# Substitutions in a minibinder against a nuclear transport factor 2 family protein

The target was a nuclear transport factor 2 family protein from Actinomycetota.

Target sequence: MSTDQPETIQERNKQIVARYWEALYSHDWDEIASFFTATANYVDTGLGETLGGAHGPDEIVARLYLGLDPVQEHNHVEGRMIAEDHFVVTEHAEEWVFHTGERVVHPFTSVMELTDDGLIQRWWDYSNLPNLTDNAPQWWLEHIAAGWRE

Starting binder sequence: STQKFIGLGFAKTLKSYQKNNVPASWAEQYLKEAQDFRQSLKNSKDEKLKAAVDQSIKEAKVLVKKNKAQDAAQ

The two are predicted to dock like this:
């Protein structure tokens, strides 16, 4: 039941980020793009700011699509979400299932900064990258390399 | 291998940065990270990978210099 009282900025931001995860793991690419400011910065910190970075919705979506399009299943393992002011931290995991038989459960932490208008301005993922890259199939790594920043 | 994957990432990113005339600060971050990666390969026997990363670093230094001059002119 809705109330007429304004939700806190923290509660609003957690709800936005929860909707974002739902869009991401549904692979709804147009909806995913709509969450970001024009200058938003994504980083996969396991690769560093240069190799792991994407700027703006188009680059972010292109990077996500490159990695996720060939994956048989990409399932969210929901966890905990904490918010303070404009920051939301999600401690969660994801399951990767490849058509060649490999299965990887990959824990990671996502730190996001949202604007006053509720758009994601910064999204950095922290993880033990070898947990994914050492257990994913070689063909997937080659696929990424072939399309990297194309 | 993971090292070859990373080396290809640096090469592809450099081409993108050269084409898109990125801010000098992006080129500087690239250079720092590429140099760190090269150091991690110091004991690697993969001479082709080391040479490719050395080439990426050489070109990144040129890009940093070029893009610093361009940023200062704006």
């Amino acid at each position: 039941m809705s109330t007429d009282q304004p939700e806190t900025i923290q509660e609003r931001n957690k709800q936005i980020v929860a909707r974002y995860w739902e869009a991401l793991y549904s692979h709804d690419w147009d909806e995913i793009a709509s969450f970001f400011t024009a200058t938003a910065n994504y980083v996969d910190t396991g690769l560093g700011e240069t190799l792991g970075g994407a700027h703006g919705p188009d680059e972010i979506v292109a990077r996500l699509y490159l990695g996720l399009d060939p994956v048989q299943e990409h399932n969210h393992v929901e966890g905990r979400m904490i918010a303070e002011d404009h920051f939301v931290v999600t401690e969660h995991a994801e399951e990767w299932v490849f058509h060649t038989g490999e299965r990887v459960v990959h824990p990671f932490t996502s730190v996001m900064e949202l604007t006053d208008d509720g758009l994601i301005q910064r999204w950095w993922d922290y993880s033990n990258l070898p947990n994914l890259t050492d257990n994913a199939p070689q063909w997937w790594l080659e696929h990424i390399a072939a399309g990297w920043r194309e | 291998s993971t090292q070859k994957f990373i080396g290809l990432g640096f090469a592809k990113t450099l081409k993108s940065y050269q084409k898109n005339n990125v801010p000098a600060s992006w080129a500087e971050q690239y250079l720092k990270e590429a140099q760190d990666f090269r150091q991690s390969l110091k004991n690697s026997k993969d001479e082709k990978l080391k040479a490719a990363v050395d080439q990426s670093i050489k070109e990144a230094k040129v890009l940093v210099k070029k893009n610093k001059a361009q940023d200062a002119a704006q």

Every structure and effect described here was computed by a prediction model, and none was measured.

## Helix 2 and the target's E49 and T50

Our model suggested that E33K, in the binder's second helix, greatly hindered recognition of the target. In the parent sequence, E33 lay against target G48 and T50, with hydrogen bonds to T50 and to the backbone at E49 and T50. Lysine might seem a better neighbor for the acidic E49, but it cannot accept hydrogen bonds as glutamate does, and the model found no convincing placement for this candidate.

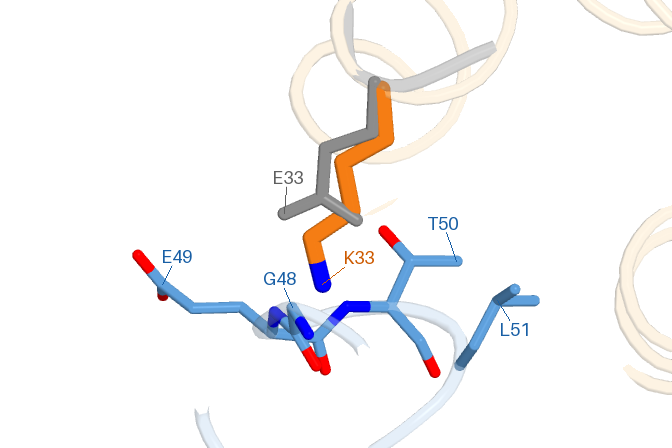
E33K overlaid on the parent's pose near target G48 to L51, with the old side chain gray, the new one orange and target residues blue. Only one of the repeated predictions is pictured each time, with dashes for its possible hydrogen bonds; the text counts only contacts that most of the models share.

The Q29F candidate was predicted to be a much worse binder than the parent sequence. Q29, one turn earlier on the same helix, had rested on target E49. With phenylalanine there, the complex became uncertain, perhaps because a nonpolar ring is a poor partner for a carboxylate.

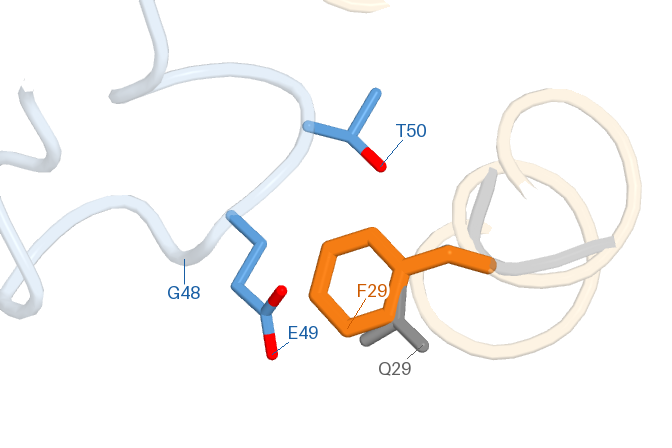
Q29F overlaid on the parent's pose beside target G48, E49 and T50.

Following E33N, predicted binding fell sharply, leaving no reliable complex. Asparagine is neutral and one carbon shorter than glutamate, so it may have been unable to reproduce the hydrogen bonds to target E49 and T50.

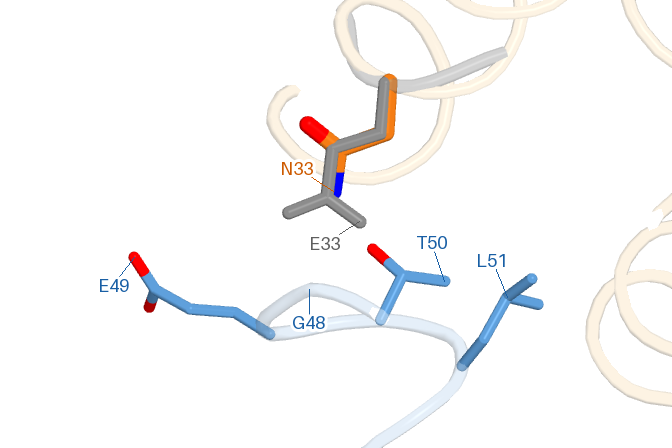
E33N on the parent's pose, with target G48 to L51.

## The tyrosines at target T50

The Y30Q candidate showed greatly reduced binding in the model. Binder Y30 had pressed against target T50 and also formed a backbone hydrogen bond with it. Glutamine keeps the backbone but lacks the broad ring, so lost packing is a plausible reason why this candidate could not be docked with confidence.

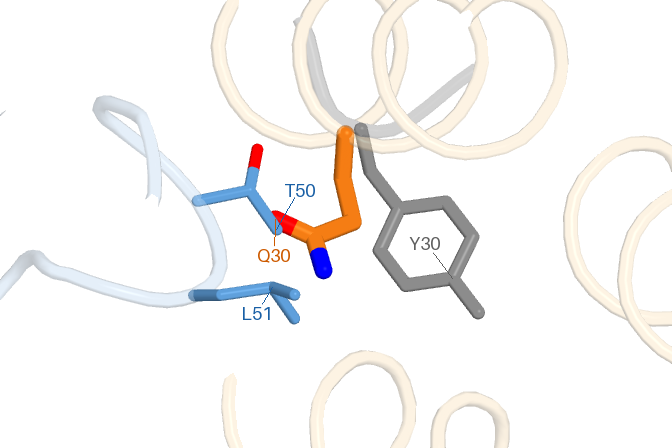
Y30Q superimposed on the parent's pose near target T50 and L51.

Our model suggested that Y17Q strongly impaired recognition of the target. Binder Y17 touched the same target threonine, T50, from helix 1. A flexible amide offers a different surface from a tyrosine ring, and no dependable binding arrangement emerged.

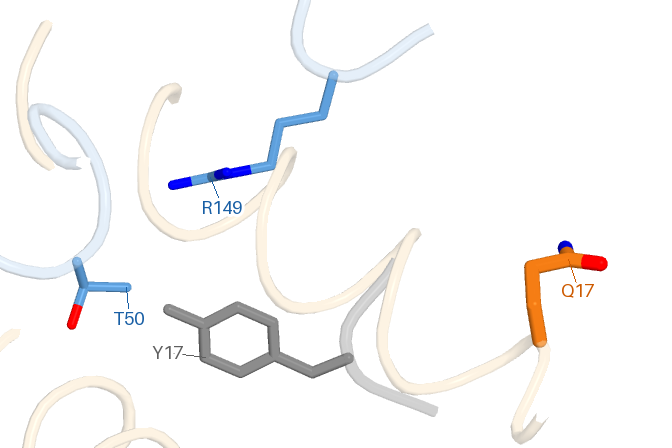
Y17Q placed on the parent's pose, with target T50 and R149.

The Y17F candidate was a far weaker predicted binder than the parent sequence. Phenylalanine kept the ring and removed only the hydroxyl, yet the binder's position became uncertain. The contacts do not explain this, since Y17 had shown no hydrogen bond to the target. Aromatic character alone was apparently not enough.

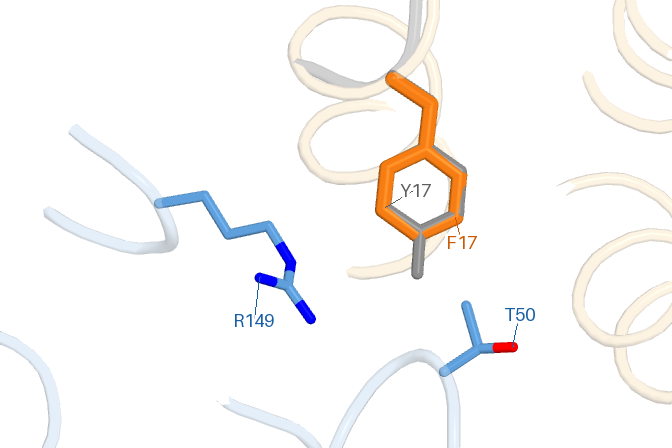
Y17F placed on the parent's pose, with target T50 and R149.

## Positions 33 and 29 on helix 2

Following E33H, computed binding was greatly reduced. Histidine can accept a hydrogen bond, but its ring presents different geometry from the two oxygens that glutamate offered target E49 and T50. The model could not settle on a complex.

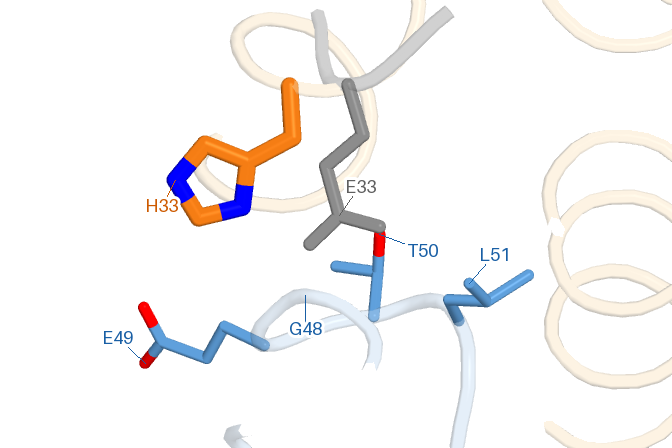
E33H beside target G48, E49, T50 and L51.

The E33S candidate showed a steep drop in predicted binding, with no trustworthy placement. Serine is polar, but its hydroxyl sits close to the helix and probably could not reach the target backbone.

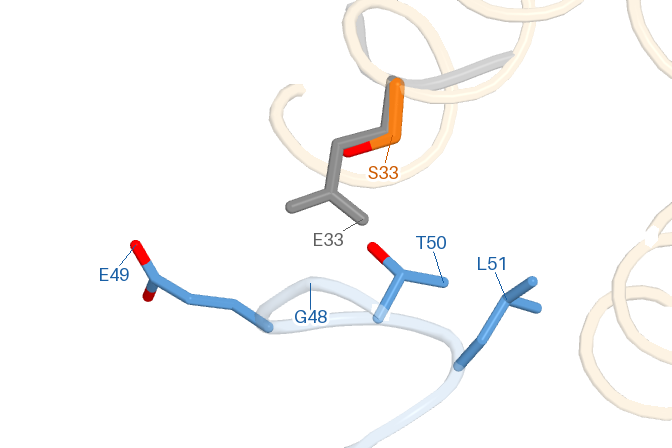
E33S overlaid on the parent's pose near target G48 to L51.

Our model suggested that E33Q severely hindered recognition, leaving the complex in doubt. Glutamine matches glutamate in length and nearly in shape, and it removes the like-charge pairing with target E49. The result therefore points to the carboxylate itself, whose strong hydrogen bonds probably outweighed that repulsion.

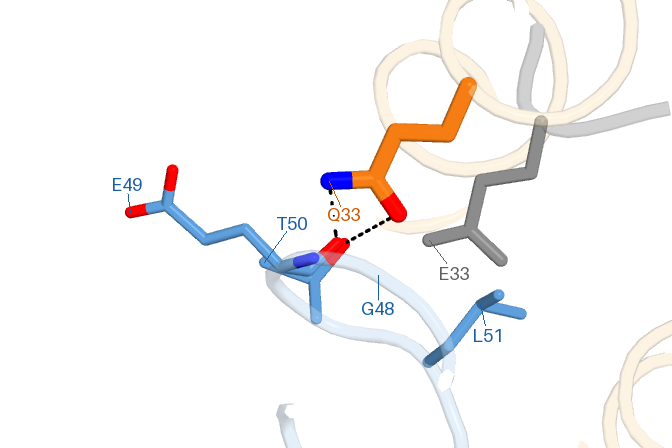
E33Q with the target stretch from G48 to L51.

The E33L candidate was expected to bind much less well than the parent sequence and gave no credible complex. Leucine could in principle cover target G48 and T50, but it would leave their nearby polar groups without a hydrogen-bonding partner.

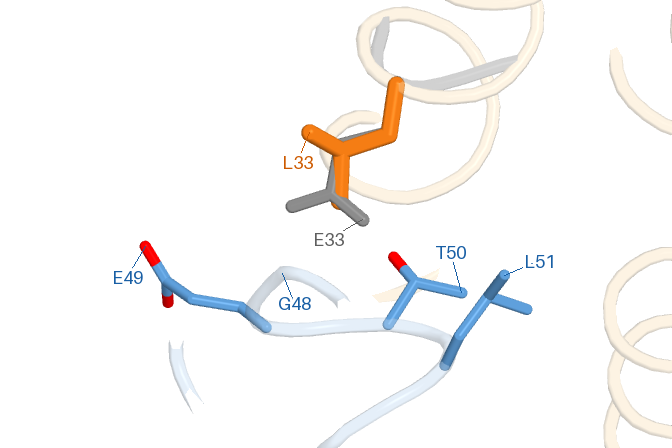
E33L superimposed on the parent's pose beside target G48 to L51.

Following Q29R, predicted binding was greatly enhanced, and this candidate became the parent sequence. Arginine rested on target E49 just as glutamine had. Its positive charge may suit that acidic neighbor, although no salt bridge appeared.

The rest of the interface shifted too. Binder T2 gained contact with target P130 and a backbone hydrogen bond with D134. Meanwhile, binder W26 left target H55, E33 left G48, and Y30 lost its backbone hydrogen bond with T50. The gain cannot be traced to a single contact.

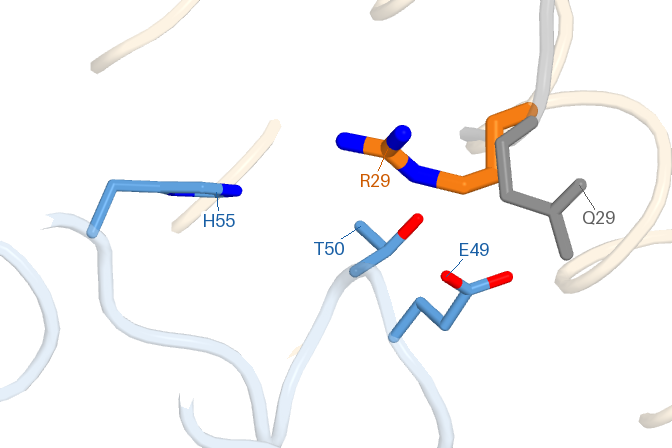
Q29R with target E49, T50 and H55.

The E33A candidate showed far weaker modelled binding than the new parent sequence. With R29 present, E33 still lay against target E49 and T50 and hydrogen-bonded to both. Alanine's methyl group can make none of those bonds, and the docking became unreliable.

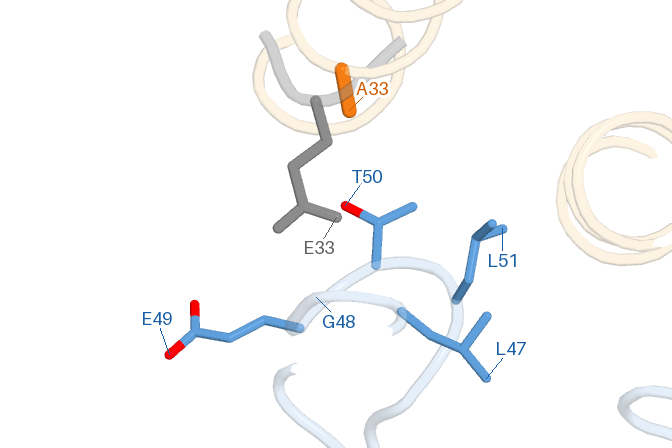
E33A near target L47 to L51.

Our model suggested that E33R greatly weakened recognition, with no clear binding arrangement. Arginine had helped one turn away, but here it replaced a hydrogen-bond acceptor with a donor. Position 33 seemed to need a match to the target's backbone more than to the charge of E49.

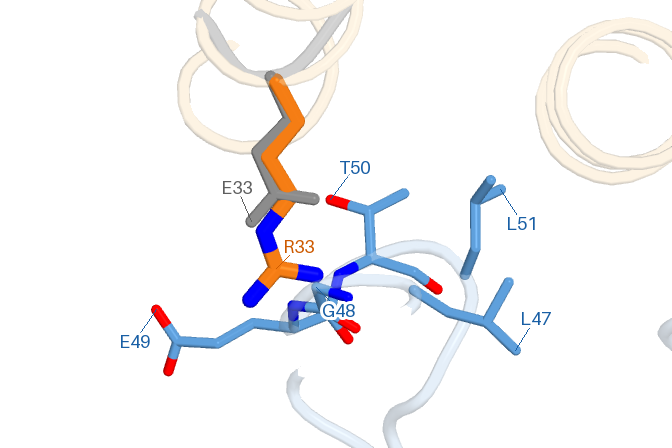
E33R overlaid on the parent's pose near target L47 to L51.

## The surface around target L47, T50 and L51

The F10V candidate was a worse predicted binder than the parent sequence. Valine on helix 1 still touched target L51, as phenylalanine had, but its smaller side chain probably covered less of it. Elsewhere, binder K12 lost a hydrogen bond to the backbone of target A145 and gained contact with A146, T13 gained a hydrogen bond to target R149, and E33 moved away from the charge of E49. These changes evidently did not compensate.

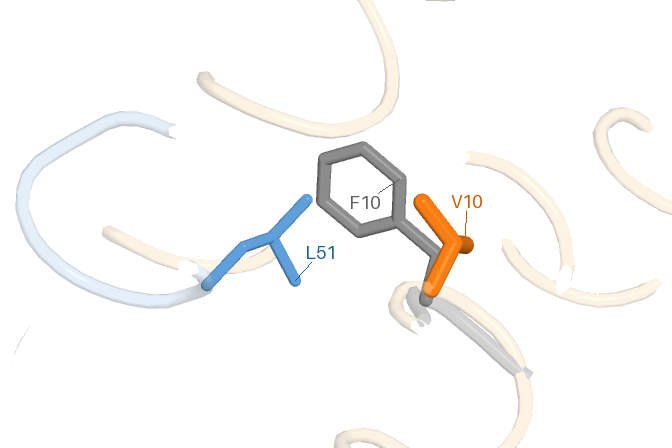
F10V next to target L51.

Following Y30K, predicted binding dropped steeply, and the complex could not be modelled with confidence. In the parent sequence, Y30 simply lay against target T50. Lysine, like glutamine before it, swapped a flat ring for a flexible chain, which supports the idea that the ring's packing mattered.

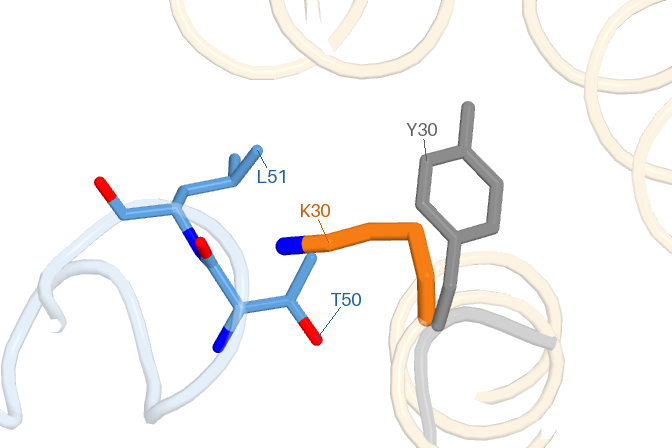
Y30K placed on the parent's pose near target T50 and L51.

The I6M candidate showed essentially unchanged binding in the model, so the parent sequence kept I6. Methionine preserved isoleucine's contact with target L47 and also reached L51, while binder F5 gained contact with L47. However, binder T2 left target P130, and K12 lost its hydrogen bond to the A145 backbone. The gains and losses may have cancelled out.

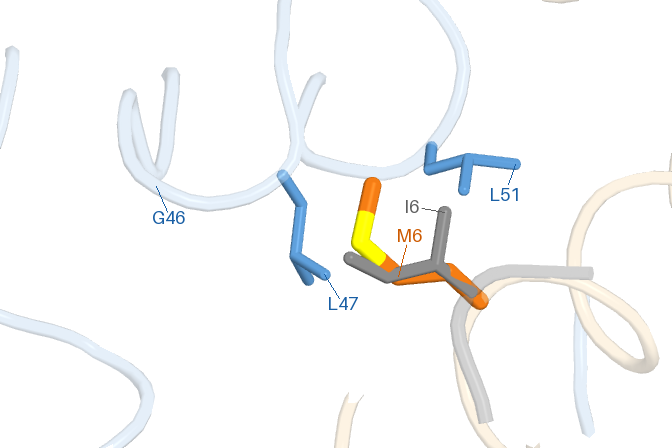
I6M with target G46, L47 and L51.

## Helix 1 between target L51 and W148

Our model suggested that G9L enhanced recognition of the target, and the substitution joined Q29R in the parent sequence. Glycine had only grazed target L51 and W148. Leucine reached L47, L51, A145 and W148, apparently filling a hydrophobic gap between two stretches of the target. Leucine also favors helices more than glycine does.

Nearby, binder K12 gained contact with target A146, and T13 gained contact with L51 and a hydrogen bond to W148. The improvement came even though binder T2 lost its links to target P130 and D134, and F5 lost contact with W148.

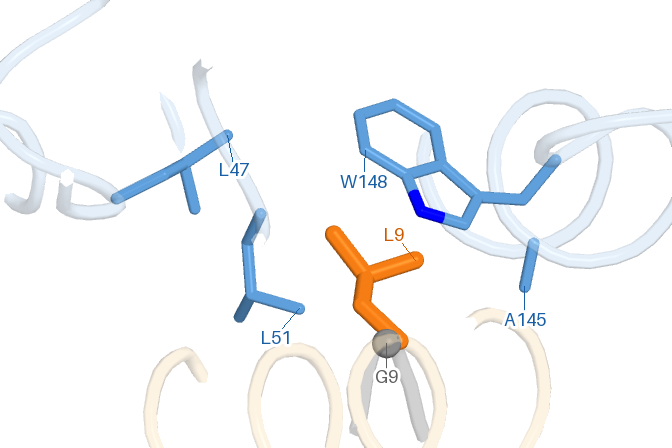
G9L among target L47, L51, A145 and W148.

The F10W candidate was predicted to be a better binder than the parent sequence and replaced it. Phenylalanine had touched only target L51, whereas the larger tryptophan ring spanned T50 and L51. Binder F5 also gained contact with target A145, while T2 lost contact with T133. Together with F10V, this suggests that position 10 rewarded a side chain covering more surface.

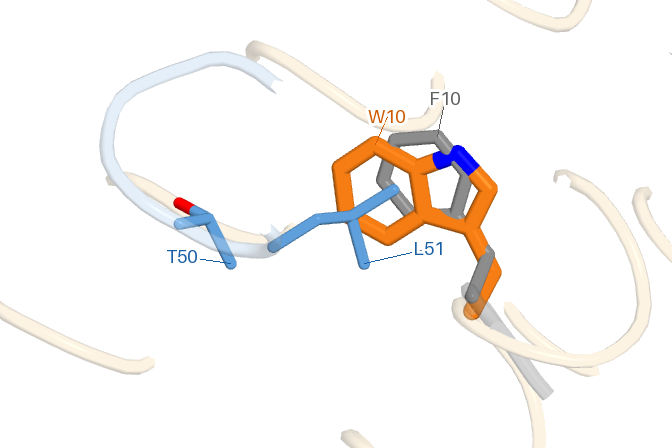
F10W beside target T50 and L51.

Following L9T, computed binding was greatly reduced, and the parent sequence retained L9. Threonine still touched target L51, A145 and W148 but no longer reached L47, which binder I6 contacted instead. Being shorter and polar, threonine probably filled this hydrophobic space poorly. Its branching close to the backbone also suits a helix less well.

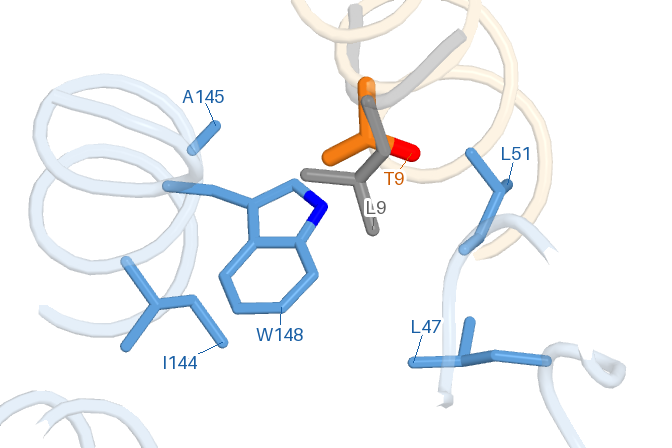
L9T with target L47, L51, I144, A145 and W148.

## The whole interface

The best design combined G9L/F10W/Q29R. It was predicted to bind far better than the starting design, and its interface was modelled with confidence.

Final binder sequence: STQKFIGLLWAKTLKSYQKNNVPASWAERYLKEAQDFRQSLKNSKDEKLKAAVDQSIKEAKVLVKKNKAQDAAQ

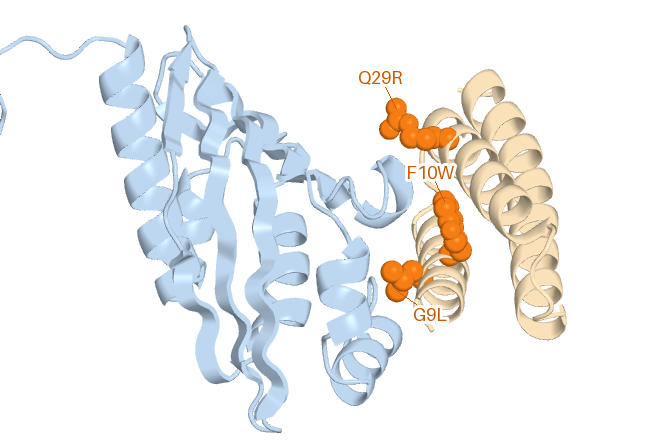
The final complex, with the target pale blue, the binder pale orange and side chains that differ from the start as orange spheres.

The predictions favor a binder that surrounds target T50 with E33, Y17 and Y30. At position 33, they favor a glutamate that hydrogen-bonds to T50 and its backbone, despite the nearby charge of target E49. Every replacement tried there, whether basic, polar or nonpolar, did far worse. Both tyrosines are best kept, since neither glutamine nor phenylalanine could stand in at 17, nor glutamine or lysine at 30. Beside target E49, position 29 favors arginine over glutamine, and phenylalanine is one to avoid.

Along helix 1, the predictions favor hydrophobic bulk: leucine at 9 to bridge target L47, L51, A145 and W148, and tryptophan at 10 to cover T50 and L51. Glycine or threonine at 9 and valine at 10 are best avoided, while position 6 accepted isoleucine and methionine about equally.

Other contacts in the final model were never tested by substitution. Binder F5 lay against target L141, I144 and A145, K12 formed a salt bridge with E150, and T13 hydrogen-bonded to W148 and R149. Among the tested positions, the predictions favor preserving the glutamate and tyrosines around T50, placing arginine by E49, and filling the nonpolar surface around L51.